# Design review: a minibinder for a Bacillota aldolase

The target was 2-dehydro-3-deoxyphosphogluconate aldolase/4-hydroxy-2-oxoglutarate aldolase from Bacillota.

Target sequence: MKRVELLTKIEESGVIAVVRGASKEQGKRSCEALIQGGIKGIEVTFTLPNAAEVIRELVSENLDSSVVIGAGTVLDVTTARLAIMAGAEFIVSPTFDQATAEVCNLYQIPVLLQSFKSTIR

Starting binder: PRVLRLHPRLPPRRGGLPRRIVLNLFDENRDDPNPVAEIELIFFGPEEPEDGEPAEPQEVDIEMTLPPGLTPPVTLVGDADDDGEDDELEVTLN

In silico complex, binder last:
Amino acid sequence: MKRVELLTKIEESGVIAVVRGASKEQGKRSCEALIQGGIKGIEVTFTLPNAAEVIRELVSENLDSSVVIGAGTVLDVTTARLAIMAGAEFIVSPTFDQATAEVCNLYQIPVLLQSFKSTIR
Amino acid sequence: PRVLRLHPRLPPRRGGLPRRIVLNLFDENRDDPNPVAEIELIFFGPEEPEDGEPAEPQEVDIEMTLPPGLTPPVTLVGDADDDGEDDELEVTLN
């Protein structure tokens, strides 16, 4: 099942790098550098506009099946859907939101709470 | 491309909470107090046993590539254990 495969990839990464940047290009280049350096878990935060485009570009350009790219600071279902449509493989939310969880379940995308990341199951 | 190798020794943690390191990457060739990148590493490896074994630091090996256009010297600063203590991490370049 897709959700189980994604959860396994997240767990096997051992570390998630949360990337913030002042621009789309700076954020994307930082993610690329982390991936080239061997980081397998990448979380692009939605604190800046264009996060979805960064996710889309990273996912479409990634050739390493062990790399998992997700979205952070996802505060509502609209943002979660934008991230999923961009190709996000996991969603990180600071709080539980049932509508967000339901949309993630529909697309078999794991939703993680920020306090829950240490106990991924 | 130049590769940064980080070998942080993370102090023991309690309660199963993730260990976080915030890395602020500074280009020392610029007179600019702002970091060129902020990266938060979140570690969710095995929990430390509670059964009275001696607590010891978790050693972690991390490689990452410098963003294009960034050259040494580069400084990384992080708070490895949530107590507000910043550590300067040793950086190895190839």
């Amino acid at each position: 099942m897709k959700r189980v495969e994604l959860l396994t990839k997240i767990e096997e990464s051992g570390v998630i790098a949360v990337v913030r940047g002042a621009s789309k290009e700076q954020g994307k280049r930082s993610c690329e550098a982390l991936i080239q350096g061997g980081i397998k878990g990448i979380e692009v935060t939605f604190t800046l506009p264009n996060a979805a485009e960064v996710i889309r570009e990273l996912v479409s350009e990634n050739l390493d099946s062990s790399v998992v790219i997700g979205a952070g600071t996802v505060l509502d279902v609209t943002t979660a859907r934008l991230a999923i449509m961009a190709g996000a493989e996991f969603i990180v939310s600071p709080t539980f939101d049932q509508a967000t969880a339901e949309v993630c379940n529909l697309y078999q995308i794991p939703v993680l709470l920020q306090s829950f990341k240490s106990t991924i199951r | 491309p130049r590769v940064l190798r980080l070998h942080p020794r993370l102090p023991p943690r309690r309660g199963g909470l993730p260990r976080r390191i915030v890395l602020n990457l500074f280009d020392e060739n610029r007179d600019d107090p702002n970091p060129v990148a902020e990266i938060e590493l979140i570690f969710f490896g095995p929990e430390e046993p509670e059964d009275g074994e001696p607590a010891e630091p978790q050693e972690v090996d991390i490689e990452m590539t410098l963003p294009p256009g960034l050259t040494p010297p580069v400084t990384l600063v992080g708070d490895a254990d949530d107590d507000g203590e910043d550590d300067e991490l040793e950086v190895t370049l190839n």

All structures and effects on binding were computed from predictions of the interface, and none was measured.

## Design 1: E to Q at position 40, I to K at position 42

With E to Q at position 40 and I to K at position 42, the target was predicted to be held about as tightly as by the starting binder, which remained the reference. Both positions lay in the binder's third strand. Neither sequence could be placed reliably on the target, so contacts offered no explanation.

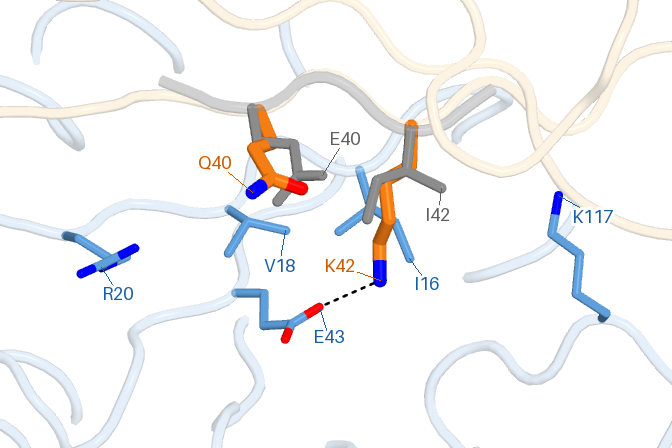
Replacements at 40 and 42 (old side chains gray, new orange) with target I16, V18, R20 and K117 (blue). These views use one predicted model apiece and draw its polar contacts as dashes; some don't hold up in repeat predictions, and the text doesn't count them.

## Design 2: E to D at position 40, I to Q at position 42

E to D at position 40 and I to Q at position 42 left the predicted hold about as it was. A shorter acid and a neutral polar side chain still gave no dependable binding arrangement, and the reference stood.

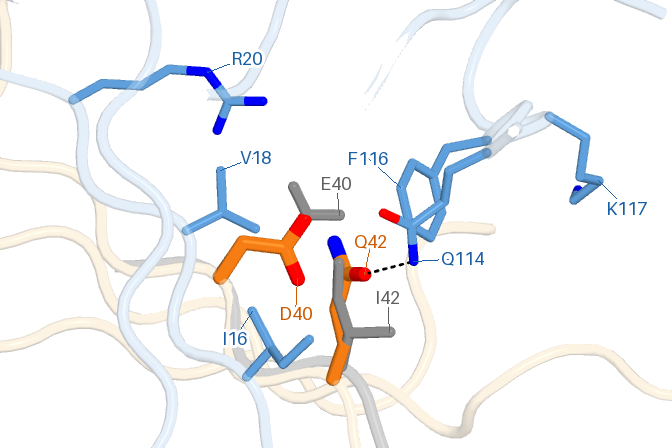
Replacements at 40 and 42 with target I16, V18, R20 and K117.

## Design 3: I to L at position 42, F to E at position 44

The binder was altered by I to L at position 42 and F to E at position 44, and its predicted grip loosened. Trading an aromatic loop residue for an acid may have removed useful hydrophobic surface, but no trustworthy contacts were available to check this. Neither replacement was kept.

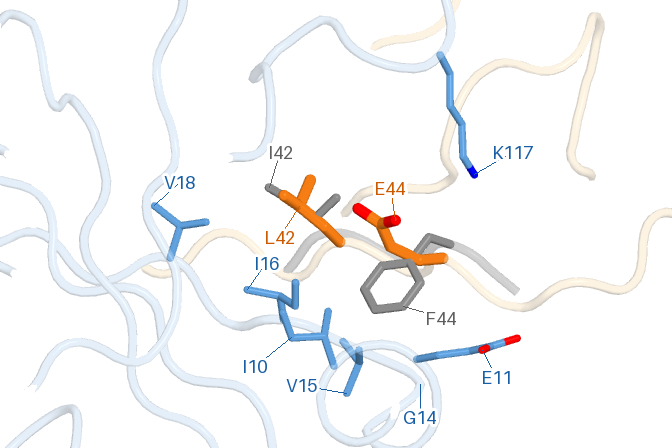
Replacements at 42 and 44 with target I10, G14, V15, I16 and V18.

## Design 4: A to V at position 37, F to G at position 44, L to R at position 66

Following A to V at position 37, F to G at position 44 and L to R at position 66, the binder was predicted to bind more strongly and became the reference.

A defined complex emerged, with the binder's third strand paired backbone to backbone with target I16, V18, R20 and A22. Binder V37 rested against Q26 in a target helix. In the binder's loops, G44 only grazed target G14, I120 and R121, and R66 made no lasting contact. Valine favors strands more than alanine does and may have steadied the pairing, although its effect was not isolated.

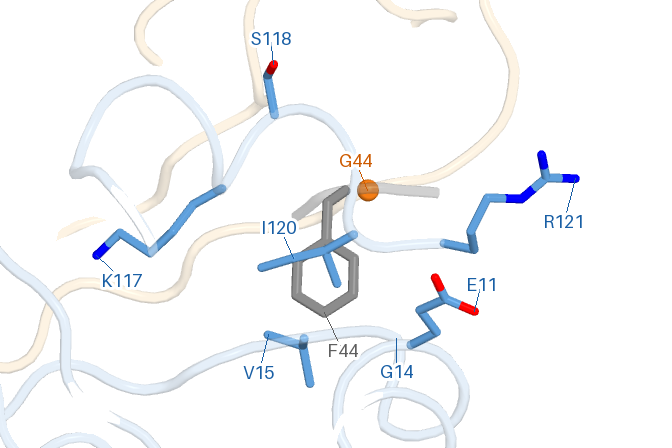
F to G at position 44 with target G14, V15, I120 and R121.

## Design 5: R to S at position 13, E to Y at position 38, L to T at position 41

Adopting R to S at position 13, E to Y at position 38 and L to T at position 41 was expected to leave the target held far more weakly, so the reference stayed.

Binder loop residue R13 had hydrogen-bonded to the backbone of target S118. In the pairing strand, E38 had formed a salt bridge with target R20, and L41 had leaned on target A17. The new design had no reliable placement, plausibly because tyrosine lacked the charge and threonine offered less nonpolar surface.

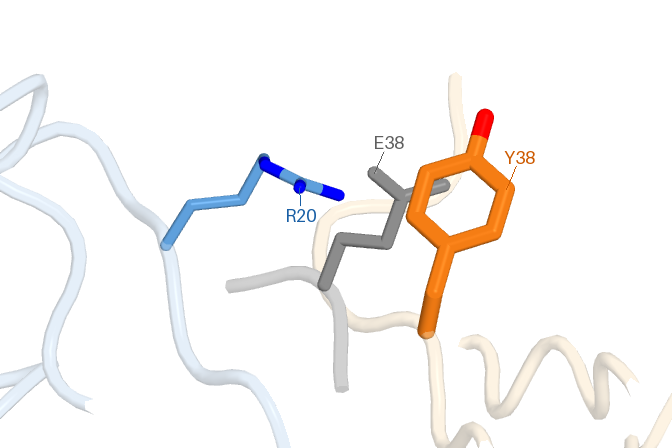
E to Y at position 38 with target R20, overlaid on the reference pose.

## Design 6: R to Y at position 20, L to Q at position 70

R to Y at position 20 and L to Q at position 70 left the computed hold far looser, and both were dropped. Binder R20, in the second strand, had made no persistent contact, whereas L70, in the fifth, had lain against target Q26. The complex became uncertain. Losing that leucine contact or disturbing the binder's own fold could each have contributed.

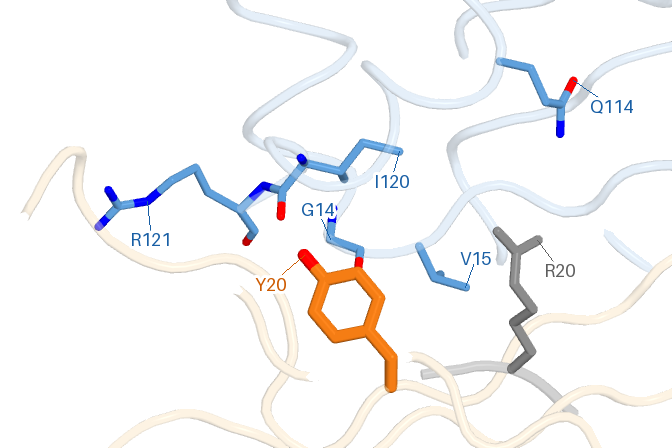
R to Y at binder position 20 with target G14, V15, I120 and R121, overlaid on the reference pose.

## Design 7: R to E at position 30, I to R at position 42, D to E at position 87

The binder received R to E at position 30, I to R at position 42 and D to E at position 87. Its modelled grip stayed about the same, and the reference was retained.

Loop positions 30 and 87 had no stable target contact before or after. Binder R42 kept the backbone bond to target I16 and the contact with V18, perhaps through arginine's long aliphatic stem, but no longer met target K117. Binder R13, G16 and P18 let go of target S118, while P68 gained contact with target R29.

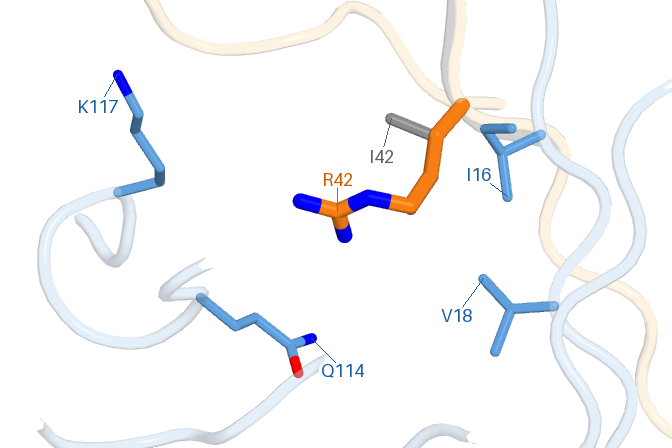
I to R at position 42 with target I16, V18, Q114 and K117.

## Design 8: E to R at position 63, L to K at position 70

Following E to R at position 63 and L to K at position 70, predicted binding was far weaker, and neither was kept. Binder E63, in the fourth strand, had only brushed target G37 and G38, while L70 had met target Q26. No credible complex remained. As in design 6, a polar residue had displaced L70, though the charge reversal at 63 could also have mattered.

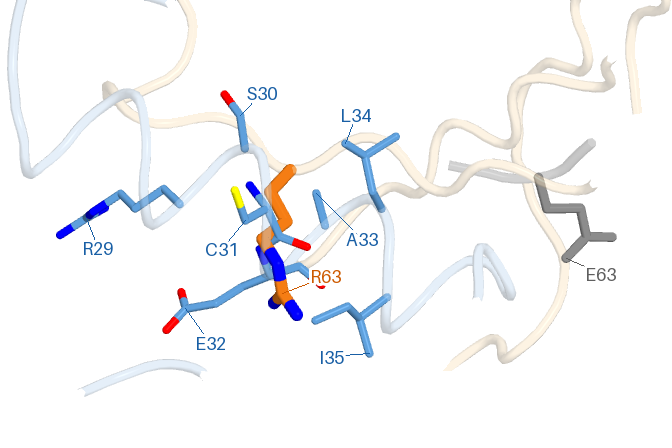
E to R at position 63 with target R29 through I35, overlaid on the reference pose.

## Design 9: V to L at position 36, E to T at position 40, L to E at position 70

With V to L at position 36, E to T at position 40 and L to E at position 70, the target was predicted to be held far more weakly, and the reference stood.

Binder V36 and E40 had made backbone bonds to target A22 and V18 respectively, and both V36 and L70 had touched target Q26. The design lost its defined placement. Threonine generally suits strands, so disrupted packing around target Q26 was a plausible but unproven cause.

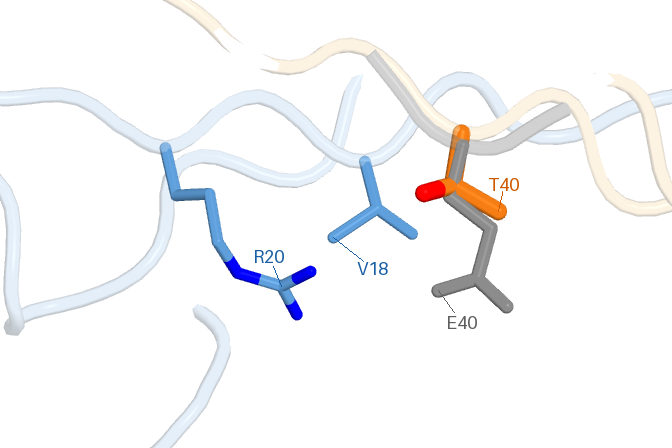
E to T at position 40 with target V18 and R20.

## Design 10: L to A at position 25, V to E at position 36, E to D at position 38

L to A at position 25, V to E at position 36 and E to D at position 38 left the predicted hold far looser and were discarded. Binder L25, in the second strand, had lightly touched target S30, while V36 and E38 had paired with target A22 and R20. The new contacts could not be trusted. Aspartate's shorter reach and poor strand preference, a charge beside target Q26, or a cavity at 25 might each have hurt.

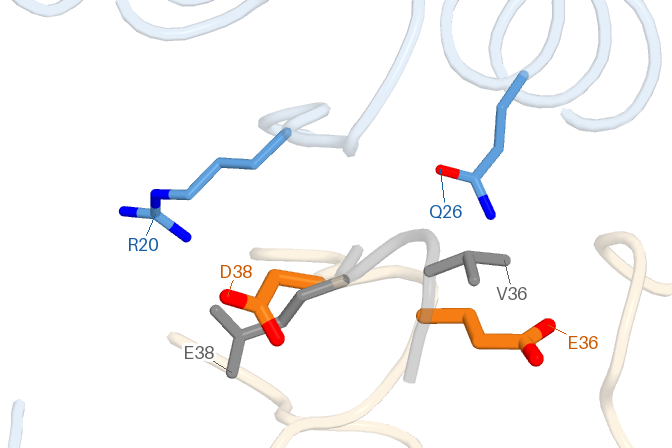
Replacements at 36 and 38 with target R20 and Q26.

## Design 11: P to I at position 18, E to D at position 38, I to M at position 42

The binder was altered by P to I at position 18, E to D at position 38 and I to M at position 42. Its computed grip loosened, and the reference stayed.

Binder loop residue P18 had rested on target S118, E38 on target R20, and I42 on target V18 and K117. The complex was now poorly defined. Aspartate at 38 and the loss of a β-branched residue at 42 may both have weakened the pairing strand.

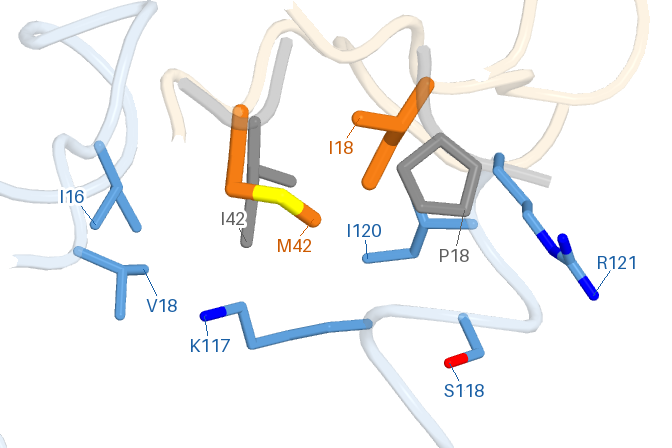
Replacements at 18 and 42 with target I16, V18, K117 and S118.

## Design 12: G to N at position 16, E to K at position 40, L to V at position 41

Following G to N at position 16, E to K at position 40 and L to V at position 41, the binder was expected to bind far more weakly and was set aside. The backbones of binder G16, in a loop, and E40 had bonded to target S118 and V18 respectively, and L41 had covered target A17. No dependable arrangement survived. Lysine may have repelled target R20, and valine may have fallen short of A17.

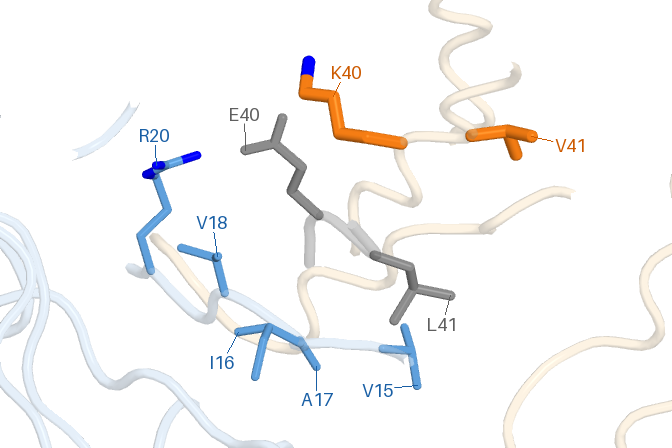
Replacements at 40 and 41 with target A17, V18 and R20, overlaid on the reference pose.

## Design 13: I to V at position 62, P to E at position 73

Adopting I to V at position 62 and P to E at position 73 was predicted to leave the target held more tightly, and this design became the reference.

The contacts did not explain the gain. Binder V62, in the fourth strand, skimmed target I39 as isoleucine had, and position 73, in the fifth, had no consistent contact in either form. Binder R13 and G16 lost their hydrogen bonds to target S118, suggesting that these were dispensable.

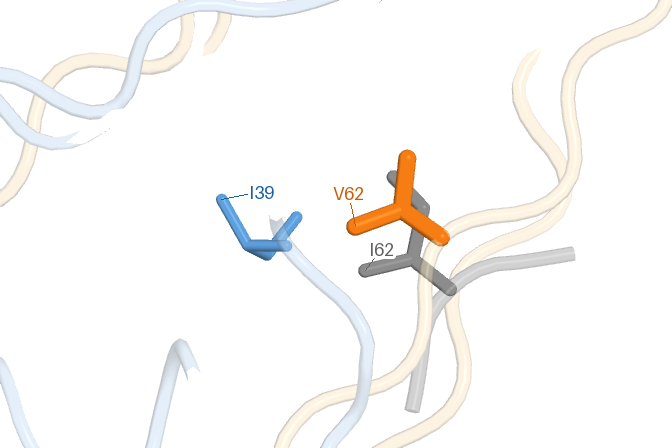
I to V at position 62 with target I39.

## Design 14: G to F at position 44, V to Y at position 62, R to L at position 66

G to F at position 44, V to Y at position 62 and R to L at position 66 left the predicted hold far tighter, giving a new reference.

Where glycine had scarcely reached the target, binder F44 nestled against target I10, G14, V15 and I16 and made a backbone bond with G14. Binder Y62 spread over target V15, G38 and I39, while L66, like R66, had no steady partner. Elsewhere, binder E63 gained a backbone bond to target G37, M64 met target S30, and P67 moved from target A33 to R29. Binder T65 lost its backbone bond and packing with target A33.

The aromatic rings probably covered this largely nonpolar patch better, though neither was tested alone. Because F44 and L66 restored starting residues, the glycine and arginine of design 4 were not needed in this setting.

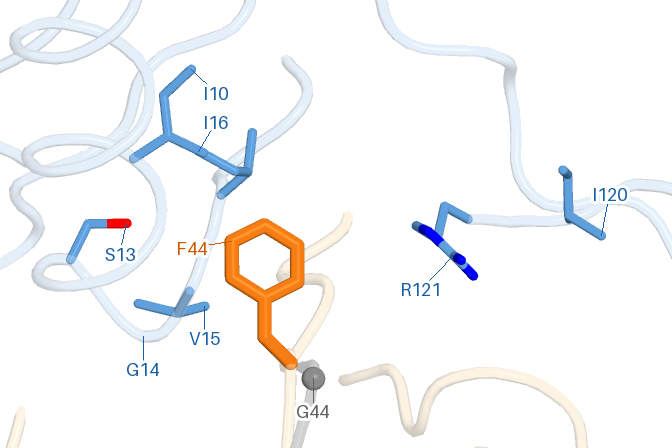
G to F at position 44 with target I10, G14, V15 and I16.

## Design 15: L to F at position 25, E to K at position 40, I to L at position 42

The binder received L to F at position 25, E to K at position 40 and I to L at position 42. Its modelled grip loosened, and none was kept.

In this reference, binder E40 formed a salt bridge with target R20. K40 lost it while keeping the backbone bond to target V18, making charge mismatch a likely contributor. Binder L42 preserved isoleucine's contacts, but F25 lost the faint touch on target S30. Binder F44, M64 and P67 also parted from target I10, L34 and R29 respectively.

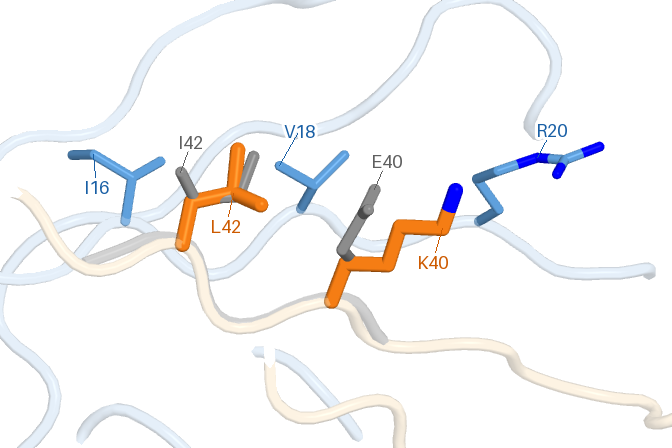
Replacements at 40 and 42 with target I16, V18 and R20.

## Design 16: L to V at position 25, E to F at position 40, E to Q at position 63

Following L to V at position 25, E to F at position 40 and E to Q at position 63, predicted binding was far weaker, and the reference stood. Binder L25 had grazed target S30, E40 had engaged target V18 and R20, and E63 had bonded through its backbone to target G37. The new design could not be placed reliably. Phenylalanine could not supply the salt bridge, which may explain part of the loss.

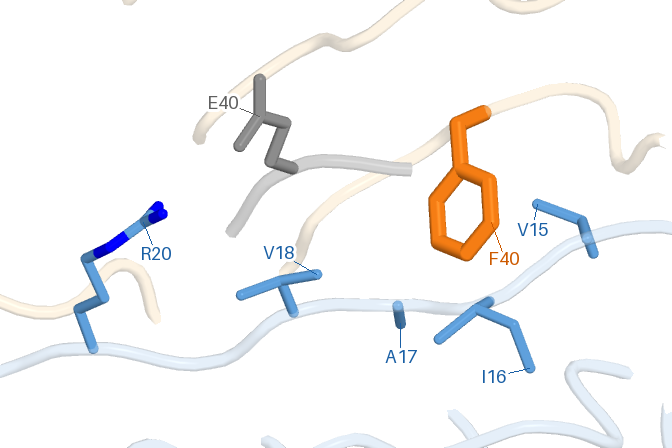
E to F at position 40 with target V18 and R20, overlaid on the reference pose.

## The best design and what the predictions favored

Design 14 was the best overall and was predicted to bind far better than the start. It carried A to V at position 37, I to Y at position 62 and P to E at position 73.

Final binder: PRVLRLHPRLPPRRGGLPRRIVLNLFDENRDDPNPVVEIELIFFGPEEPEDGEPAEPQEVDYEMTLPPGLTPEVTLVGDADDDGEDDELEVTLN

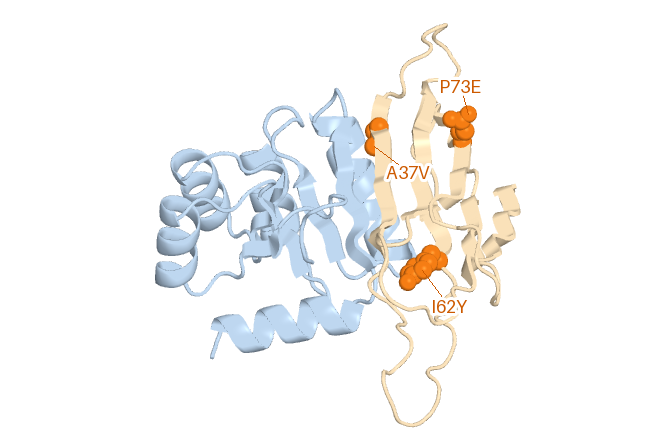
The final complex, with the target pale blue, the binder pale orange and side chains differing from the start as orange spheres.

The predictions favored a binder that paired with the target's strand, with binder positions 36, 38, 40, 42 and 44 bonded through the backbone to target A22, R20, V18, I16 and G14 respectively. Binder Q58 and E63 added hydrogen bonds to the backbone of target G14 and G37.

Around that pairing, they favored aromatic residues at binder 44 and 62, near target V15, and valines at 36 and 37, against target Q26. Nonpolar binder I39, L41, F43 and M64 covered the target surface around V15, A17 and L34. Glutamates at binder 38 and 40 suited target R20, with E40 holding the final salt bridge. Isoleucine at 42 suited target V18, although arginine was tolerated in one combination.

The predictions disfavored designs carrying lysine or phenylalanine at binder 40, aspartate or tyrosine at 38, smaller residues at 41, replacements of L25 or V36, or polar residues at 70. Each came with other replacements, so these remained cautions about combinations rather than proven effects of single residues.